User: What surface does this 68-residue minibinder cover on Cmr5, the CRISPR type III-B/RAMP module-associated protein from Thermotogota?

Target: MPTSLELAQWAKKRVNINQDKGTEYKQLVKGLGAMIIQNGLLGTLLYLKAKSKPHHLAVMEDIFEFLKSKGVPNPQNLQFSEEKYLRLTSEVLEMNKWLRRYADILIESKDEGGRDDKRRRVQ

Starting binder: SEKDRFLRSLIEFLERNPGQRRRFLRFFRRGDFDDDDDDDDDDDDDDDFKRLFKRIVRRVRRRARRRQ

Computed backbone of the complex, before any changes:
């Protein structure tokens, strides 16, 4: 599949856009895959919409922008077949692997003191 | 509102796709919101997700029963 580089570049761009959402965005994308596996993509989107804090809405937008890039022009209208939905769900899970990686690289955890002291080792 | 539009779209998707409806309702049975229609206690905190999920599940169950 020639899409890994495209996914990586796309995910890096999304993390840069959301960098100001900080550790909350980073932690949310770390758990996103498990949430999708347990609750489905629709259950996950419902959760994000219900919580509605800035980082929830940022991840919801990441998902919607990804679906648009896959040819779903108004993804919030959920106008796709079940077969397309299942395929898109798998693709969102793959995309999230790259979101997690770039969030871990590009967003420092402020509670762990990552930027202001060298005494804190890696975590 | 926009929140209502998404919720409406979600319900319509589940109506069009019974397999996904069953999966969605099954998740609810395993989790925190099982069973009764109107749960007695959502007393605790302000977990808007839990309340919204319960509302969606109730609406979906009622519409599914009417189509039986």
């Amino acid at each position: 599949m020639p899409t890994s580089l495209e996914l990586a570049q796309w995910a890096k761009k999304r993390v840069n856009i959301n960098q100001d959402k900080g550790t909350e965005y980073k932690q949310l994308v770390k758990g996103l895959g498990a949430m999708i596996i347990q609750n489905g993509l629709l259950g996950t989107l419902l959760y994000l919409k219900a919580k509605s804090k800035p980082h929830h809405l940022a991840v919801m937008e990441d998902i919607f922008e990804f679906l648009k890039s896959k040819g779903v022009p108004n993804p919030q209208n959920l106008q796709f077949s079940e077969e397309k939905y299942l395929r898109l769900t798998s693709e969102v899970l793959e995309m999230n692997k790259w979101l997690r990686r770039y969030a871990d690289i590009l967003i420092e955890s402020k509670d762990e003191g990552g930027r202001d002291d060298k005494r804190r080792r890696v975590q | 509102s926009e929140k209502d539009r998404f919720l409406r779209s979600l319900i319509e998707f589940l109506e069009r796709n019974p397999g996904q409806r069953r999966r969605f309702l099954r998740f609810f049975r395993r989790g925190d919101f099982d069973d009764d229609d109107d749960d007695d206690d959502d007393d605790d905190d302000d977990d808007d997700f839990k309340r919204l999920f319960k509302r969606i599940v109730r609406r979906v169950r009622r519409r599914a029963r009417r189509r039986q």

Advisor: It covers a leucine-rich patch of helices and adjoining loop, bordered by polar and charged side chains. All structures and outcomes here are computed predictions, not laboratory measurements. Each round makes swaps in the parent, the best binder so far.

User: Evaluate phenylalanine 13 to glutamine with phenylalanine 53 to leucine: better, worse or equivalent?

Advisor: Binder Phe13 rests against target Leu42, Leu78, Phe80 and Tyr85, and binder Phe53 against target Leu46. The prediction is far worse, with no reliable pose. Losing aromatic cover on this greasy patch may explain it, though neither swap is isolated.

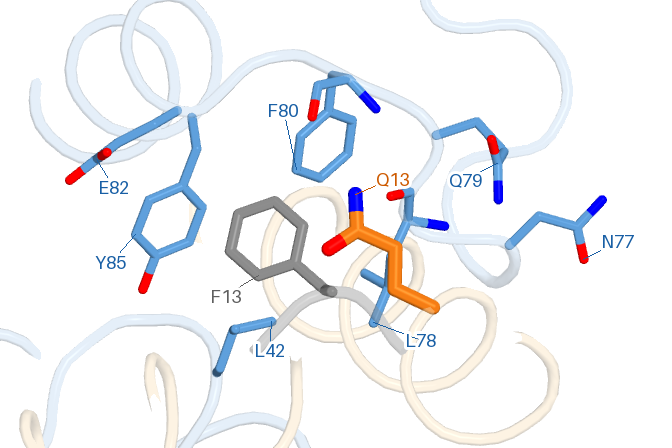
Phenylalanine 13 to glutamine, overlaid on the parent's pose, with the old side chain gray, the new orange, and target residues including Leu42, Leu78 and Tyr85 blue. Only one of the repeated predictions is pictured each time, with dashes for its possible hydrogen bonds; the text counts only contacts that most of the models share.

User: Does phenylalanine 27 to serine with leucine 52 to isoleucine tighten or loosen the complex?

Advisor: Binder Phe27 meets target Asn39, while binder Leu52 has no steady partner. Modelled binding is about unchanged, so the parent stays. The serine grazes target Gln38, the new isoleucine grazes target Leu46, and binder Ile56 settles against that leucine. The ring at 27 seems dispensable.

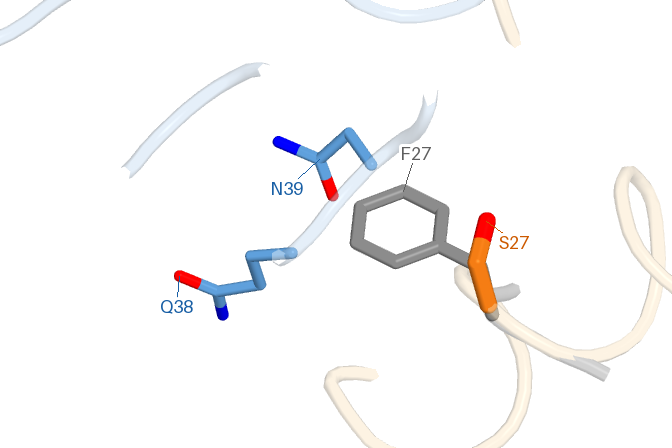
Phenylalanine 27 to serine, beside target Gln38 and Asn39.

User: I'm thinking about serine 9 to phenylalanine, phenylalanine 27 to serine and isoleucine 56 to serine. Worth it?

Advisor: On the target, the old serine contacts Asn77 and Leu78, the phenylalanine meets Asn39, and the isoleucine brushes Leu46. Probably not; binding is predicted to fall, and the pose is uncertain. Serine at 27 is tolerated in the previous round, so bulk at 9 or polarity at 56 is more suspect.

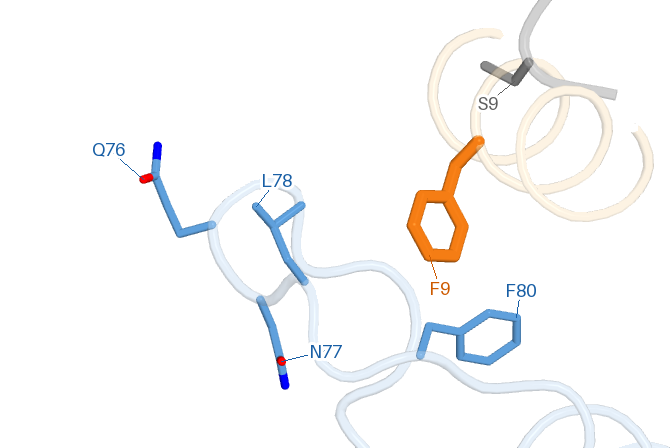
Serine 9 to phenylalanine, near target Asn77 and Leu78.

User: How does leucine 7 to alanine rate?

Advisor: The leucine only skims target Leu46. The prediction is equivalent, and the parent stays. Alanine makes no steady contact, while binder Phe28 gains one with target Gly43, suggesting that position 7 is peripheral.

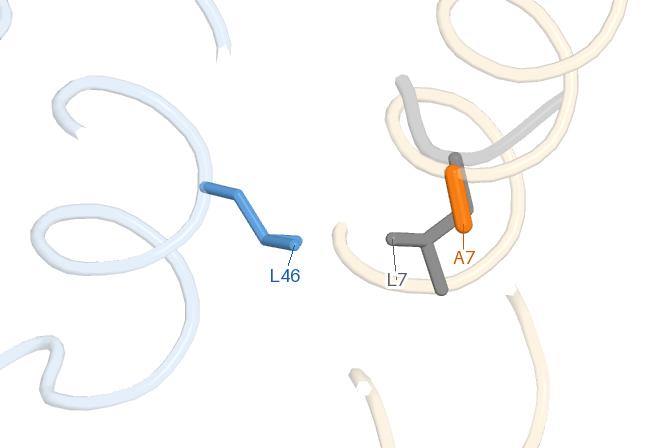
Leucine 7 to alanine, with target Leu46.

User: Do lysine 3 to phenylalanine, phenylalanine 24 to serine and phenylalanine 27 to leucine tighten or loosen things?

Advisor: Binder Lys3 and Phe27 lie against target Lys49 and Asn39 respectively, and binder Phe24 grazes target Gly43 and Leu46. The modelled complex loosens, with no dependable pose. Phe24 might support the binder's fold, but the cause is unresolved.

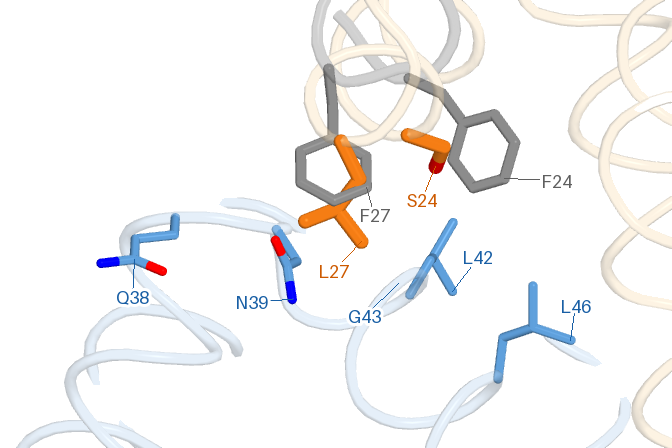
Phenylalanine 27 to leucine and phenylalanine 24 to serine, overlaid on the parent's pose near target Asn39, Gly43 and Leu46.

User: Are leucine 7 to alanine, serine 9 to alanine and aspartate 35 to phenylalanine worthwhile?

Advisor: The leucine skims target Leu46, the serine meets target Asn77 and Leu78, and the aspartate, in a loop, lacks a steady partner. Probably, yes. A gain is predicted, making this the parent. Binder Ala7 loses contact, Ala9 keeps both partners, and Phe35 reaches target Met35, Asn39 and Tyr47. The pose shifts, with binder Lys3 hydrogen-bonding to target Ala50's backbone and binder Ile56 meeting target Leu46. Covering extra surface with a ring plausibly helps, though that swap is not isolated.

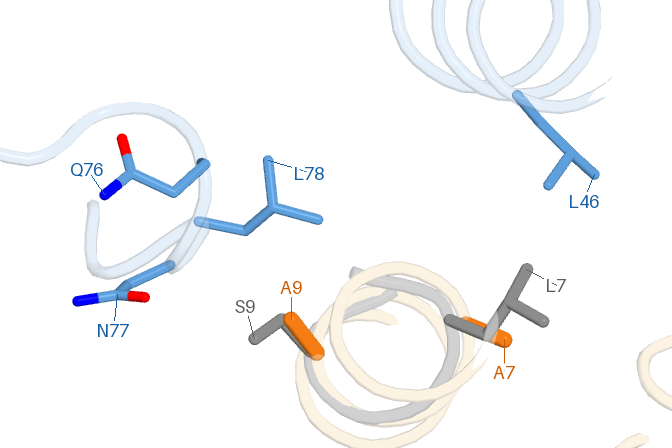
Serine 9 to alanine and leucine 7 to alanine, with target Leu46, Asn77 and Leu78.

User: Evaluate phenylalanine 27 to isoleucine with aspartate 34 to asparagine.

Advisor: Both old residues touch target Gln38 and Asn39, the aspartate only faintly. The result is a better predicted binder and the new parent. Isoleucine keeps target Asn39, and asparagine retains the faint contacts, which leaves the gain unexplained.

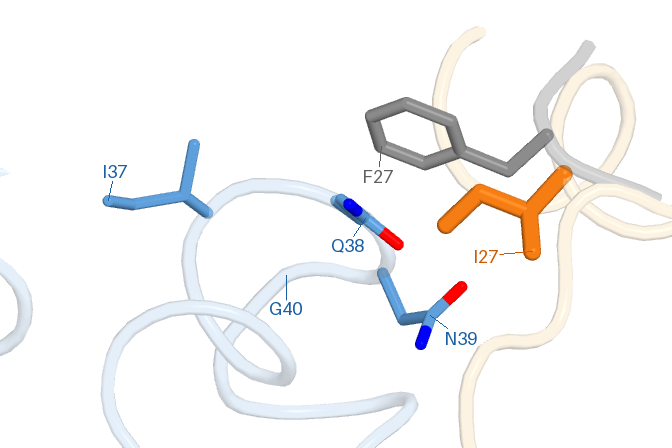
Phenylalanine 27 to isoleucine, beside target Gln38 and Asn39.

User: Is it tighter or looser with leucine 10 to glutamine, phenylalanine 35 to tyrosine and isoleucine 56 to leucine?

Advisor: Binder Leu10 nestles among target Leu42, Leu46 and Leu78. The phenylalanine covers target Met35, Asn39 and Tyr47, and the isoleucine meets target Leu46. The modelled complex is far looser, with no trustworthy placement. Burying a polar amide among leucines is a likely cost, though the other swaps may contribute.

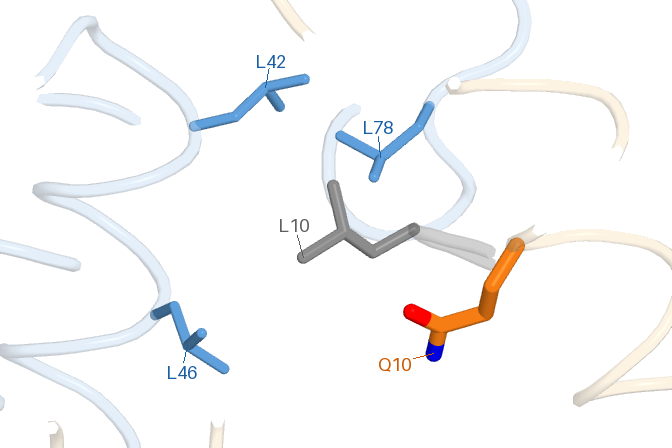
Leucine 10 to glutamine, overlaid on the parent's pose by target Leu42, Leu46 and Leu78.

User: Is phenylalanine 49 to glutamine worth making?

Advisor: This third-helix ring lies on target Leu46, Tyr47 and Ala50. Not for binding; little change is expected, so the parent stays. Glutamine keeps the latter two partners, while binder Leu10 loses target Leu78. This site may be exposed enough to accept polarity.

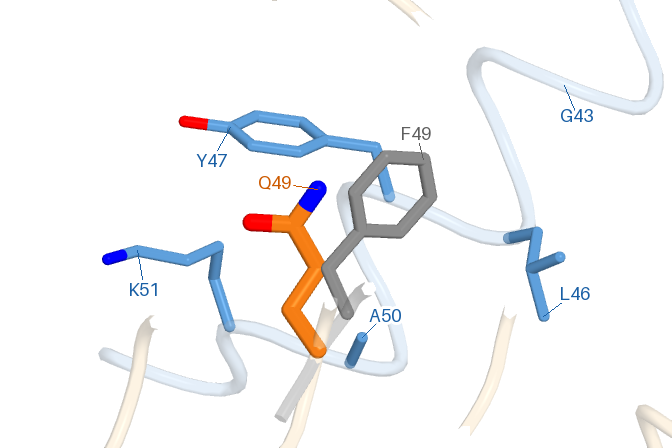
Phenylalanine 49 to glutamine, near target Leu46, Tyr47 and Ala50.

User: Evaluate phenylalanine 6 to isoleucine, glutamine 20 to leucine and phenylalanine 35 to lysine.

Advisor: Binder Phe6 sits among target Leu45, Leu46, Met60 and Leu78. The glutamine hydrogen-bonds to target Glu82 and touches Tyr85, while binder Phe35 covers the target's Met35 patch. Predicted binding is far worse, without a convincing pose. Losing either ring or the hydrogen bond could be responsible.

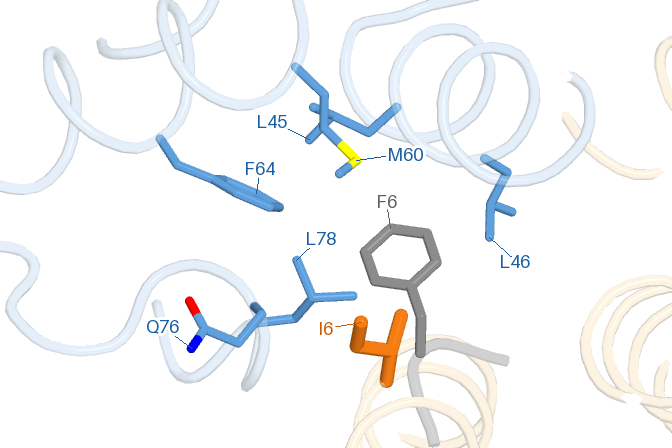
Phenylalanine 6 to isoleucine, with target Leu45, Leu46, Met60 and Leu78.

User: Do phenylalanine 13 to tryptophan and isoleucine 27 to leucine tighten or loosen it?

Advisor: The ring contacts target Leu42, Leu78, Phe80 and Tyr85, and the isoleucine target Asn39. Neither; modelled binding is similar, and the parent stays. Those contacts persist, tryptophan hydrogen-bonds to target Phe80's backbone, and binder Asp41 forms a salt bridge with target Lys53. A larger aromatic apparently fits without clear benefit.

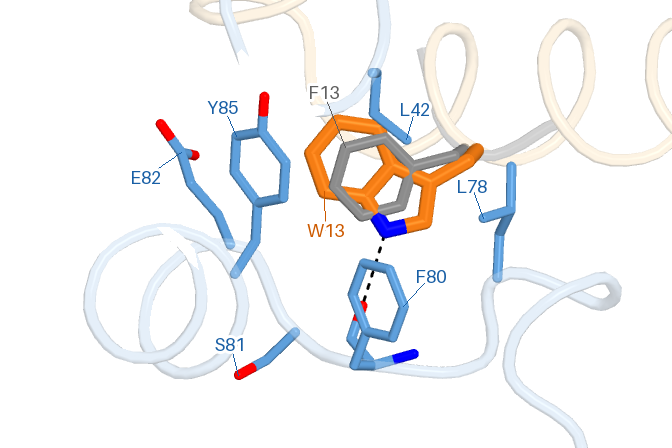
Phenylalanine 13 to tryptophan, among target Leu42, Leu78, Phe80 and Tyr85.

User: Would phenylalanine 49 to histidine be worth it?

Advisor: The parent's ring touches target Leu46, Tyr47 and Ala50. No real change in binding is expected, so the parent stays. Histidine trades target Leu46 for Lys51, binder Phe53 gains target Tyr47, and binder Leu10 loses target Leu78. The position again looks permissive.

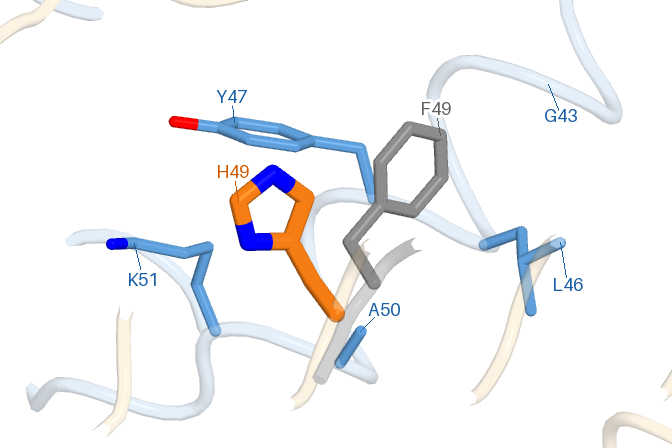
Phenylalanine 49 to histidine, near target Tyr47, Ala50 and Lys51.

User: Better, worse or equivalent: lysine 3 to glutamate, alanine 9 to serine and phenylalanine 35 to aspartate?

Advisor: On the target, these respectively touch Lys49 and Ala50, Asn77 and Leu78, and the Met35 patch. The predicted binder is worse. Glutamate keeps only target Lys49, serine keeps both partners, and aspartate has no steady contact. The uncovered patch is a plausible cause.

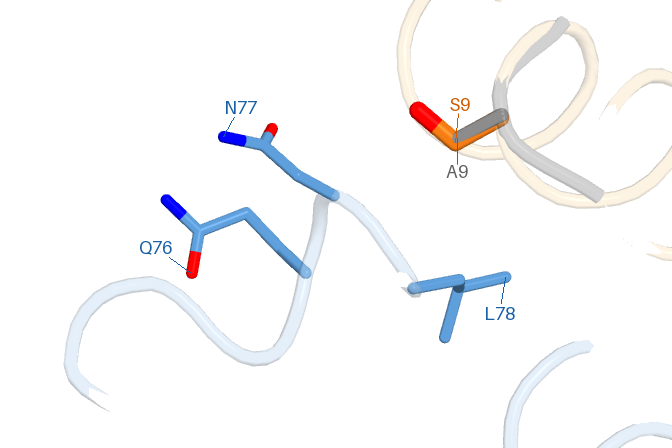
Alanine 9 to serine, beside target Asn77 and Leu78.

User: Do glutamate 2 to alanine, aspartate 45 to asparagine and phenylalanine 49 to tyrosine tighten or loosen the complex?

Advisor: The acids form salt bridges with target Lys49 and Lys53 respectively, and the ring meets target Leu46, Tyr47 and Ala50. Modelled binding is about level, so the parent stays. Both bridges go, asparagine meets target Lys51, tyrosine keeps target Tyr47 and Ala50, and binder Phe6 loses target Met60. Perhaps competition from water makes these bridges expendable.

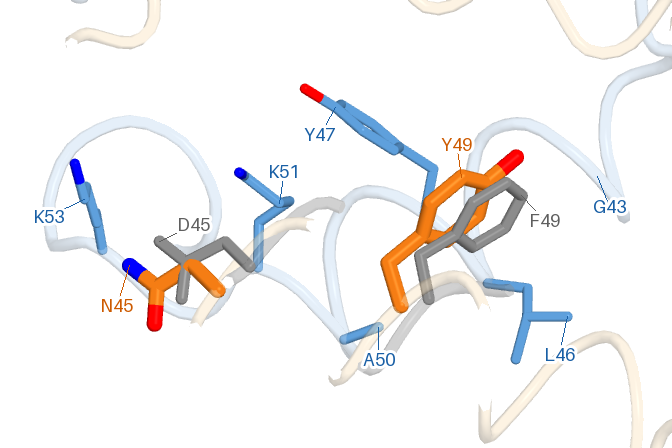
Phenylalanine 49 to tyrosine and aspartate 45 to asparagine, near target Tyr47, Ala50, Lys51 and Lys53.

User: I'm considering leucine 10 to isoleucine. Worth it?

Advisor: This first-helix leucine contacts target Leu42, Leu46 and Leu78. Probably, yes; binding is predicted to improve, and this becomes the parent. Isoleucine keeps those partners, while binder Phe6 additionally reaches target Phe64 and Gln76. The different branching may let that nearby ring seat more fully.

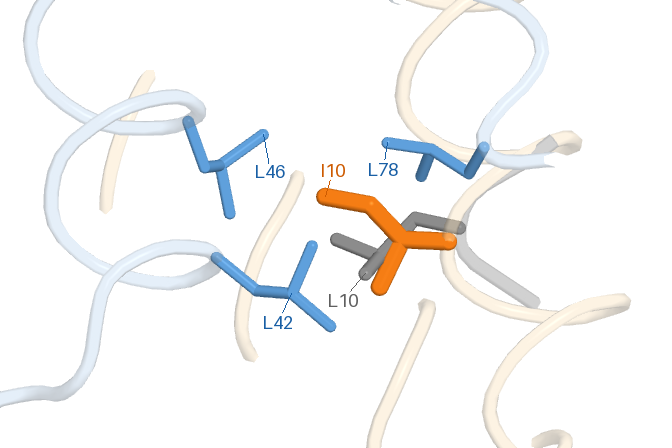
Leucine 10 to isoleucine, among target Leu42, Leu46 and Leu78.

User: Evaluate alanine 9 to glycine, glycine 19 to alanine and phenylalanine 35 to aspartate.

Advisor: The alanine sits by target Asn77 and Leu78, the glycine grazes target Glu82, and the ring covers target Met35, Asn39 and Tyr47. The prediction is far worse. In the binder, Gly9 only brushes target Leu78, Ala19 still grazes target Glu82, and Asp35 disengages. Binder Phe13 also loses target Leu78, and binder Asp37 loses target Tyr47. A helix made more flexible by glycine may compound the missing ring.

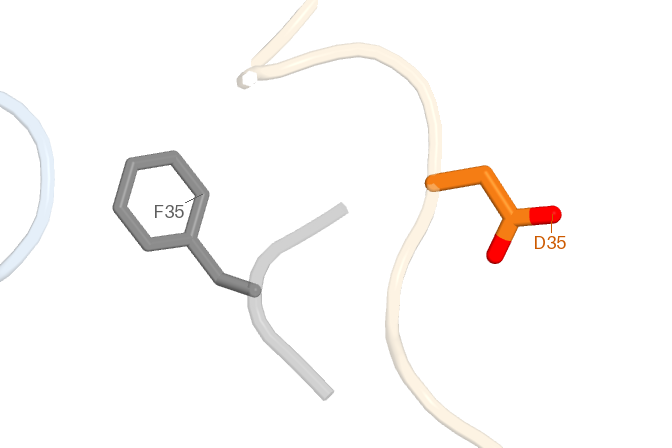
Phenylalanine 35 to aspartate, with the parent overlaid on the new pose and no target residue near enough to draw.

User: Tighter or looser with isoleucine 11 to threonine, aspartate 45 to glycine and aspartate 46 to asparagine?

Advisor: Binder Ile11 has no steady partner, binder Asp45 rests on target Lys51, and binder Asp46 skims target Tyr47 and Lys51. The modelled complex tightens, and these swaps are kept. Threonine stays uninvolved, glycine brushes target Ala50 and Lys51, and asparagine hydrogen-bonds to that lysine. Binder Asp37 loses a hydrogen bond to target His56. The new bond may help, but no swap earns sole credit.

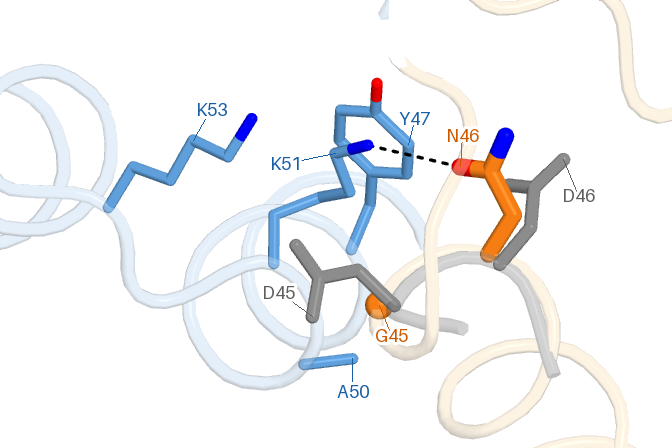
Aspartate 45 to glycine and aspartate 46 to asparagine, near target Tyr47, Ala50 and Lys51.

User: Which design is best overall?

Advisor: That last one, predicted to bind far better than the start, with a confidently modelled interface. It carries Ala7, Ala9, Ile10, Thr11, Ile27, Asn34, Phe35, Gly45 and Asn46.

Final binder: SEKDRFARAITEFLERNPGQRRRFLRIFRRGDFNFDDDDDDDDDGNDDFKRLFKRIVRRVRRRARRRQ

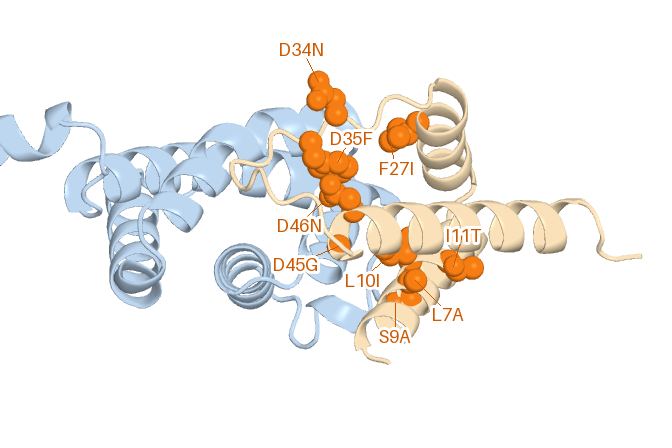
The final complex, with the target pale blue, the binder pale orange and side chains differing from the start as orange spheres.

User: What does this target want from a binder?

Advisor: The predictions favor a hydrophobic first-helix face over target Leu42, Leu46 and Leu78: phenylalanine at binder position 6, a small residue such as alanine at 9, isoleucine at 10 and an aromatic at 13. Binder Leu52, Phe53 and Ile56 further enclose target Leu46, and binder Phe35 covers target Met35, Asn39, Thr44 and Tyr47.

Around that core, the favored design pairs binder Gln20 with target Glu82, binder Asn46 with target Lys51, and loop aspartates with target Lys51 and Lys53. Binder positions 27 and 49 accept varied side chains.

The predictions argue against polar residues at binder positions 10 and 13, charge at 35, losing the ring at 6, and bulk or glycine at 9, although each warning comes from swaps made in combination.